Substitutions in a minibinder against a DUF6894 domain

The starting design is a 94-residue minibinder that lies along a strand and a helix of its target, a DUF6894 domain-containing protein from Alphaproteobacteria. All structures and binding outcomes here are computed predictions, not measurements.

Target: MPRYYFDAYDQSDLTRDEEGIHCDLRSEIQERAIDALPDMARDALPNGPNHDFRIQVRDESDRVVFRATLTLTSEWFEGGPAR

Starting design: DKDGKEKVINLNLTQEFPGSKEISEEGQKFYNEIFAEALKKAKENGLDDADQLAEQMGENAAKAADSPDYDYESVKATLLKSLDDLLEIVKKLQ

Backbone model:
Amino acid sequence: MPRYYFDAYDQSDLTRDEEGIHCDLRSEIQERAIDALPDMARDALPNGPNHDFRIQVRDESDRVVFRATLTLTSEWFEGGPAR
Amino acid sequence: DKDGKEKVINLNLTQEFPGSKEISEEGQKFYNEIFAEALKKAKENGLDDADQLAEQMGENAAKAADSPDYDYESVKATLLKSLDDLLEIVKKLQ
Repeated sequence: MPRYYFDAYDQSDLTRDEEGIHCDLRSEIQERAIDALPDMARDALPNGPNHDFRIQVRDESDRVVFRATLTLTSEWFEGGPAR
Repeated sequence: DKDGKEKVINLNLTQEFPGSKEISEEGQKFYNEIFAEALKKAKENGLDDADQLAEQMGENAAKAADSPDYDYESVKATLLKSLDDLLEIVKKLQ
């Protein structure tokens, strides 16, 4: 059964996944990675206006097989973008 | 905003499977479905660049459909749940 490792990046801070998770379906890789991003963002609040989060999934050969990136920024400026 | 300034929230969610392929007919249908739902949700939550997020969500759906074993209902539920969670976070920042 394949095991995958979900490394988490908060800006430049890397937390390596040393336990891993057995996934039988490639869609499970996508789902688990994407599920983690809102939790990371929620935990980072209120630590500032700019957050880059990334989940990089490695297989047992240490190859990256999936990546999901969340960027959340807030800025104050004159006039703002049109919308 | 209060001082004549406007607060802009940028939310981007992208994903990548190395070795991407052409979008299938199934992937295109999934793209269109998720794009429409994401656009509606993003606009309802006041996101400044709702179109861009909707495009990203549609692309995420299409890429999931490239997997030979993907579970449409599970992927859809996960994508929309994650979007709802992110939009709730954006709402708290506004």

The binder's first strand pairs with the target's, with E6, V8, N10, N12, T14 and E16 making backbone hydrogen bonds to target F77, E75, T73, T71, T69 and R67. Binder Q15 and F17 lie against target Q30 and F66. The binder's third helix runs from target E31 past P38 to L45.

The mutant with K5P and L86E is a far poorer predicted binder than the start. Binder K5 is a loop residue resting on target F77 and E78, while L86, in the third helix, touches P38 and L70. The mutant cannot be placed reliably, so its contacts are unknown. A charge in that nonpolar patch is plausibly costly, though the proline may contribute. The start remains the baseline.

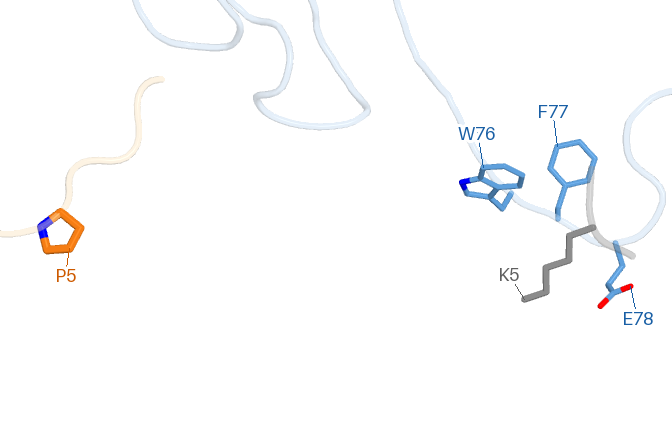
K5P overlaid on the earlier design's pose near target W76, F77 and E78, with the old side chain gray, the new one orange and target residues blue. Only one of the repeated predictions is pictured each time, with dashes for its possible hydrogen bonds; only those that persist from model to model count as bonds in the text.

F17W with S82A is predicted to strengthen binding. In the loop after the binder's strand, F17 touches target Q30 and F66; the larger W17 keeps F66 and reaches R26 and I29. In the third helix, residue 82 only grazes the target near I34 and P38 in either form. Nearby contacts shift, with binder T78 gaining target I34 and binder N60 losing its hydrogen bond to Q30. Wider aromatic coverage and a less polar helix face could both help. Both substitutions enter the baseline.

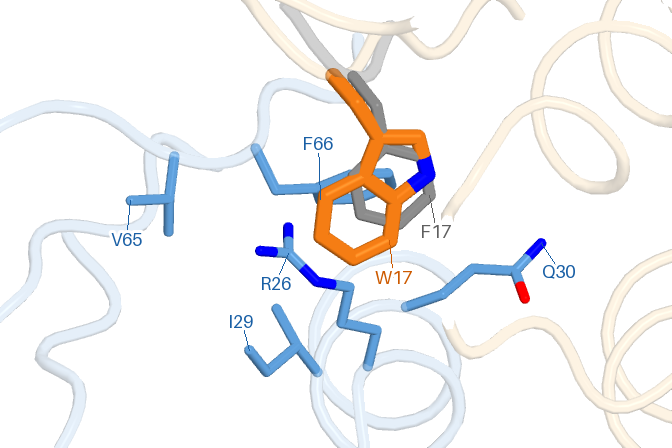
F17W with target R26, I29, Q30, V65 and F66.

Combining K7D and I89S is predicted to weaken binding greatly. In the baseline, strand residue K7 lies on target W76, and helix residue I89 covers P38, R42 and L45. No trustworthy arrangement emerges for the mutant. Both new side chains are short and polar, so lost packing at either site is a reasonable guess. Neither is kept.

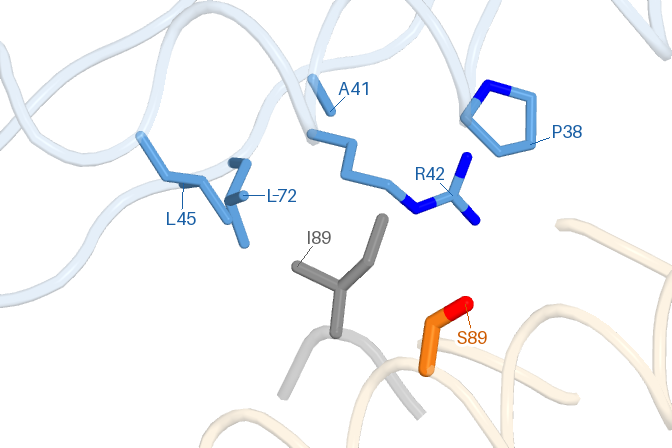
I89S overlaid on the earlier design's pose, with target P38, A41, R42, L45 and L72.

L13F and Q15I together give a better predicted binder. Both sit on the binder's strand and face the target helix. L13 only brushes target I34 and L37, whereas F13 settles against them. I15 gives up the glutamine's hydrogen bond to target Q30, keeps F66 and adds I34 and A68, while binder W17 now hydrogen-bonds to Q30. The pair seems to fill a hydrophobic groove between the target's helix and strand, and this mutant becomes the baseline.

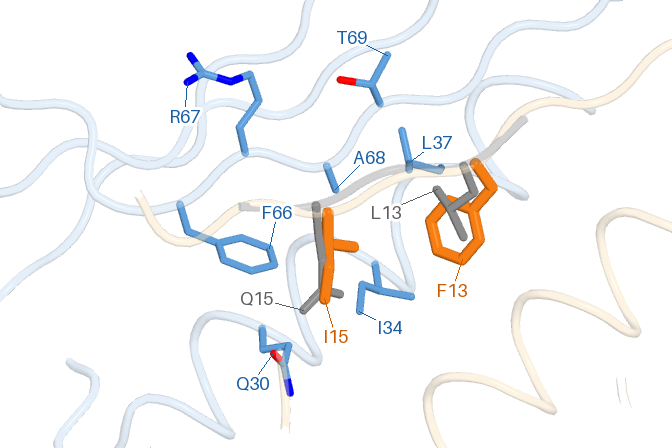
Q15I and L13F among target Q30, I34, L37, F66 and A68.

With K7R and L11K, predicted binding weakens sharply. On the binder's strand, R7 retains target S74 and W76 and adds a hydrogen bond to S74. K11 touches target L72 as the leucine does, and binder L86 loses P38. Placing a charge against nonpolar L72 is the likelier problem, although the substitutions are not tested apart. The baseline stays.

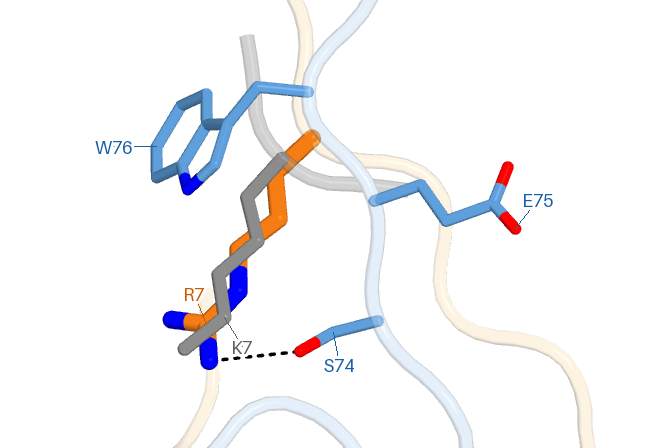
K7R beside target S74, E75 and W76.

The I15L and D85A mutant is a poorer predicted binder. L15 meets the same target residues as isoleucine (I34, F66 and A68), but binder W17 slips off I29 and V65. In the third helix, A85 still touches target P38 but cannot make the aspartate's salt bridge to R42. Either the lost charge pair or the altered side-chain shape could be responsible, and both substitutions are dropped.

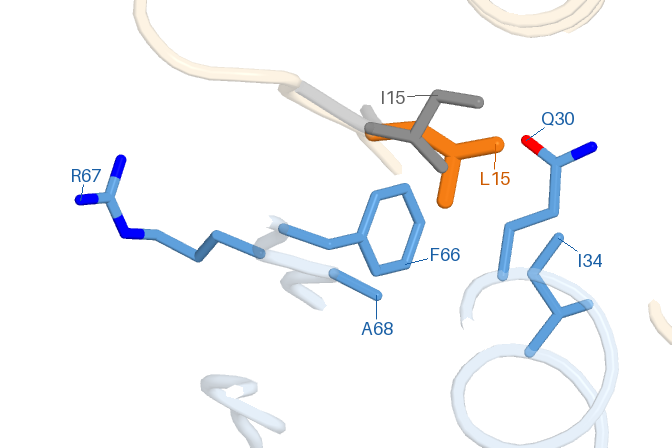
I15L with target Q30, I34, F66 and A68.

I9N plus N10V is predicted to weaken binding. In the baseline, I9 rests on target S74 and N10 pairs with the backbone of T73. In the mutant, N9 takes over that pairing and V10 lies against L72. Binder K5 and K7 now pair with target F77 and E75, so this stretch of strand has slipped by one residue, probably into a less favorable register. The mutant is set aside.

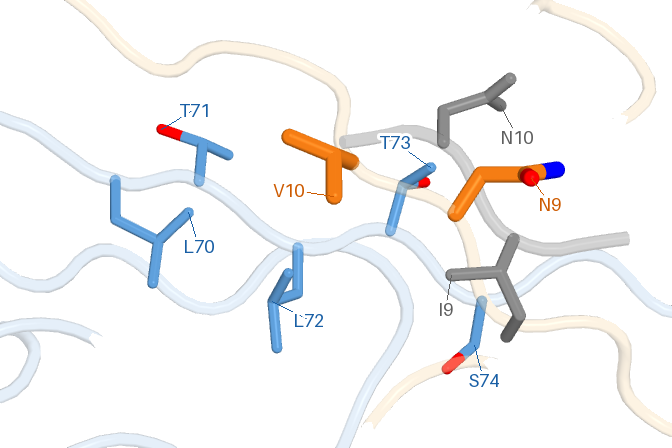
I9N and N10V along target L70 to S74.

V8R leaves predicted binding about the same. Like valine, the arginine bonds to the backbone of target E75 and leans on F77. Backbone pairing needs no particular side chain, which may explain the tolerance. The baseline keeps V8.

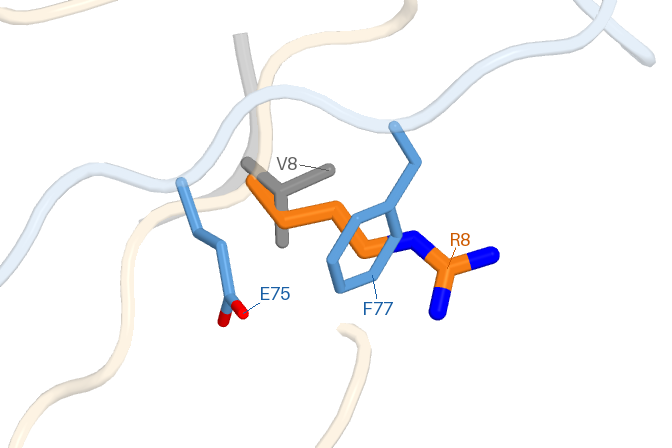
V8R next to target E75 and F77.

D85E is neither a better nor a poorer predicted binder. The longer acid preserves the contact with target P38 and the salt bridge to R42, but also approaches the like charge of D39, which might offset any benefit of its reach. D85 stays.

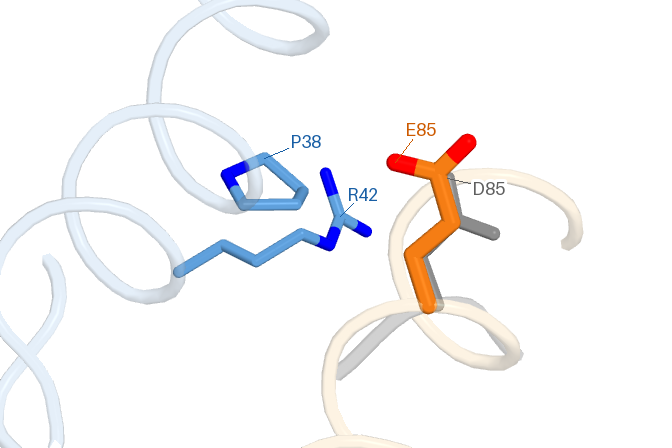
D85E with target P38 and R42.

N12S makes no appreciable difference to predicted binding. Either residue holds target T71 through a backbone hydrogen bond, so the choice between these small polar side chains appears unimportant. It is not carried forward.

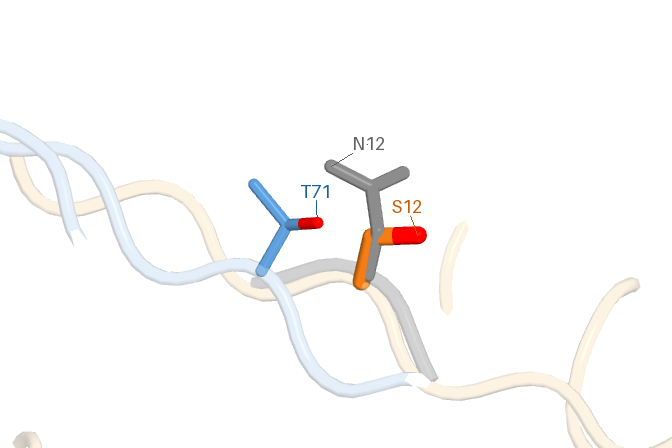
N12S opposite target T71.

Pairing S67Q with V90I leaves predicted binding essentially level. Binder loop residue 67 draws back from target R26 as neighboring P68 picks up that contact. In the third helix, I90 rests on target L72, which valine hardly reaches. These small changes may cancel or simply matter little, and the baseline is unchanged.

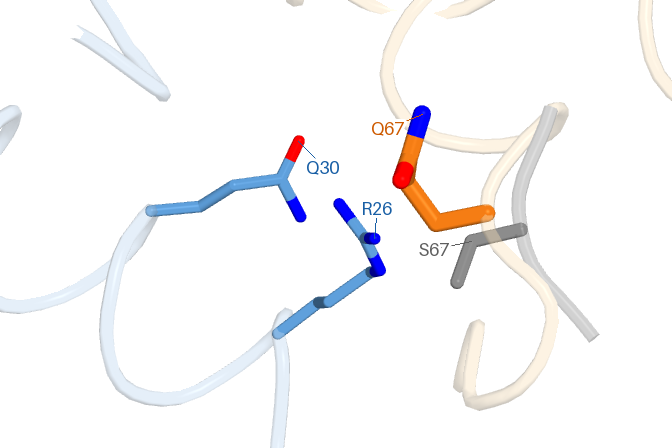
S67Q near target R26 and Q30.

N10S with I15M makes a poorer predicted binder. S10 keeps the backbone bond to target T73, and M15 still touches I34, F66 and A68, so the contacts do not explain the decline. Flexible methionine may support the strand less well than beta-branched isoleucine, but the serine cannot be excluded. Neither is adopted.

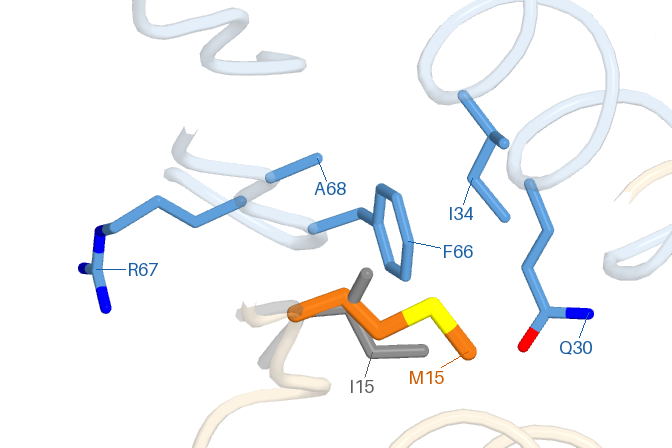
I15M among target Q30, I34, F66 and A68.

A82S and L93S, both in the third helix, are predicted to weaken binding. Restored S82 skims target D35 as well as I34 and P38, and S93 still touches L45. Although the partners hardly change, each substitution puts a hydroxyl near nonpolar target surface, and serine offers L45 less to rest against than leucine. That may be the cost. The baseline retains A82 and L93.

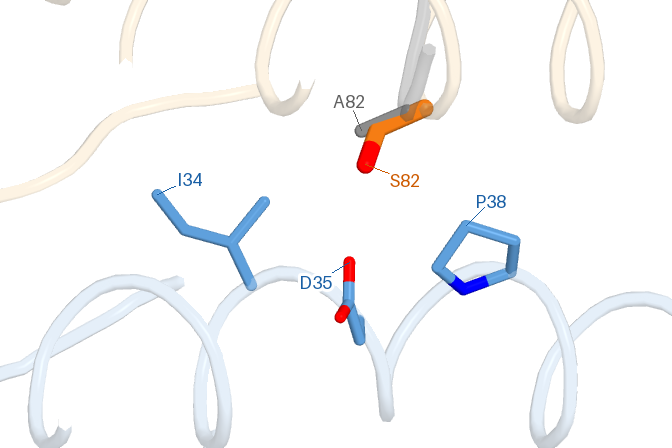
A82S facing target I34, D35 and P38.

For E16Q with S67H, predicted binding is about unchanged. Q16 keeps the backbone pairing with target R67 and replaces the salt bridge with a hydrogen bond, suggesting that the charge is dispensable here. H67 lies against target R26 as serine does. Neither joins the baseline.

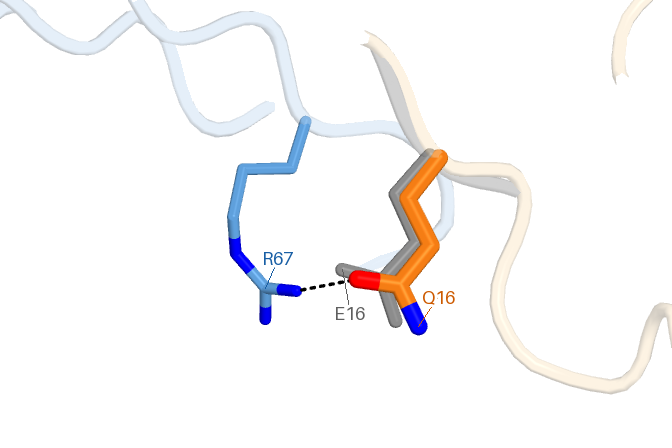
E16Q beside target R67.

A64S is predicted to strengthen binding. In the binder's second helix, A64 scarcely reaches target Q30, whereas serine hydrogen-bonds to it. Binder K5 loses target E78, and binder D69 loses its bond to the R26 backbone. This substitution acts alone, and the likely reason for the gain is that a hydroxyl gives Q30 another polar partner while adding little bulk. S64 is carried into the baseline.

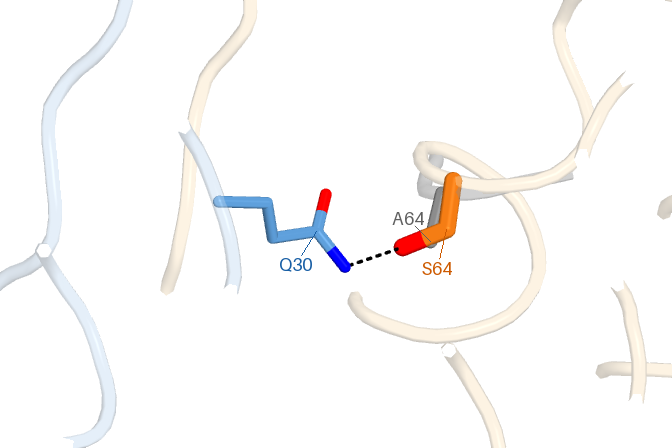
A64S with target Q30.

S64W yields a much poorer predicted binder. W64 also hydrogen-bonds to target Q30 and presses against both Q30 and I34, but binder W17 loses its own bond to Q30 and its contact with I29. The large ring seems to crowd W17 out of a site that serine can share with it. S64 stays.

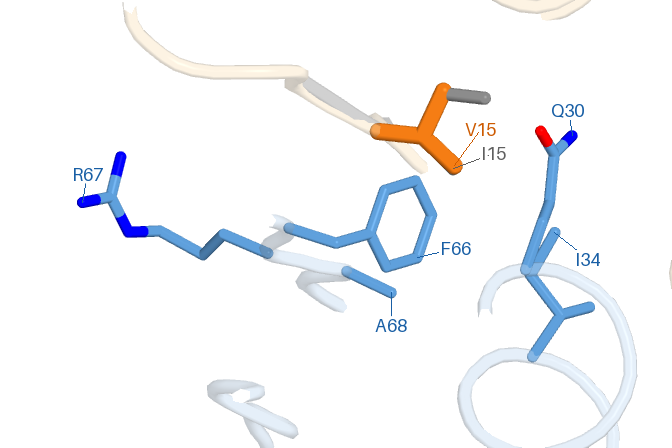
S64W among target S27, Q30, E31 and I34.

Together, I9R and I15V are predicted to weaken binding. R9 leaves target S74, pairs with the T73 backbone and forms a salt bridge to E75. The strand slips again, with binder K5 replacing E6 opposite target F77, and both K5 and K7 losing W76. The smaller V15 keeps target I34 and F66 but no longer reaches A68. The slip or the emptier groove could outweigh the new salt bridge, and the baseline holds.

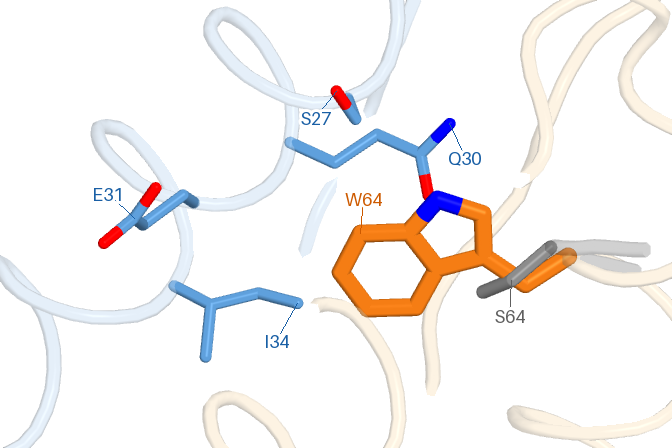
I15V with target Q30, I34, F66 and A68.

The mutant carrying D1W and I9N is a poorer predicted binder. Binder residue 1 has no lasting target contact in either form. N9 once more trades target S74 for the T73 backbone, and binder K5 and K7 come off W76. The recurring slip points to position 9 as the probable cause, though it is never changed alone. Both substitutions are discarded.

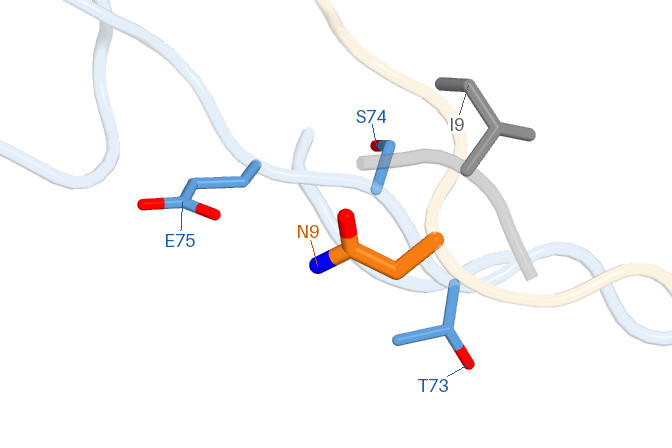
I9N alongside target T73, S74 and E75.

The best design carries L13F, Q15I, F17W, A64S and S82A. It is a far better predicted binder than the start, with a confidently modelled interface.

Final design: DKDGKEKVINLNFTIEWPGSKEISEEGQKFYNEIFAEALKKAKENGLDDADQLAEQMGENAAKSADSPDYDYESVKATLLKALDDLLEIVKKLQ

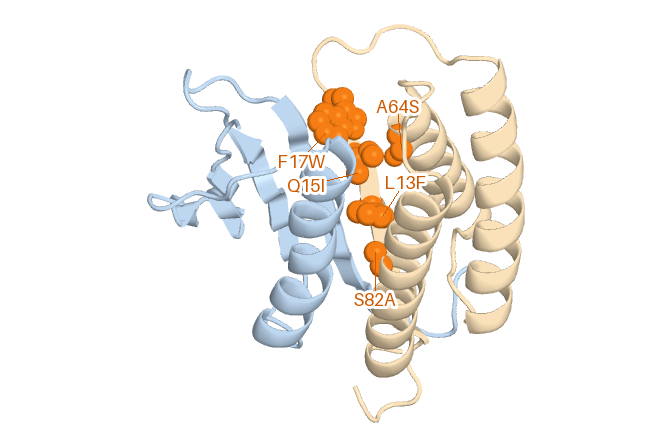
The whole final complex, with the target pale blue, the binder pale orange and side chains that differ from the start as orange spheres.

Against this target, the predictions favor a binder strand paired in register along target R67 to F77. Backbone-pairing positions 8, 12 and 16 tolerate the substitutions tried. Between them, the favored side chains are hydrophobic: I9 on target S74, L11 on L72, and F13 and I15 in the groove lined by I34, L37, F66 and A68. Around target Q30, they favor a large aromatic at binder position 17 and a small hydrogen-bonding residue at 64. In the third helix, they favor nonpolar A82, L86, I89 and L93, with an acid at 85 facing target R42.

Most of these preferences come from paired substitutions and are less certain than the one at 64. The predictions argue against bulk at 64, polar residues at 9, charges at 11 or 86, and trimming the helix's hydrophobic side chains to serine.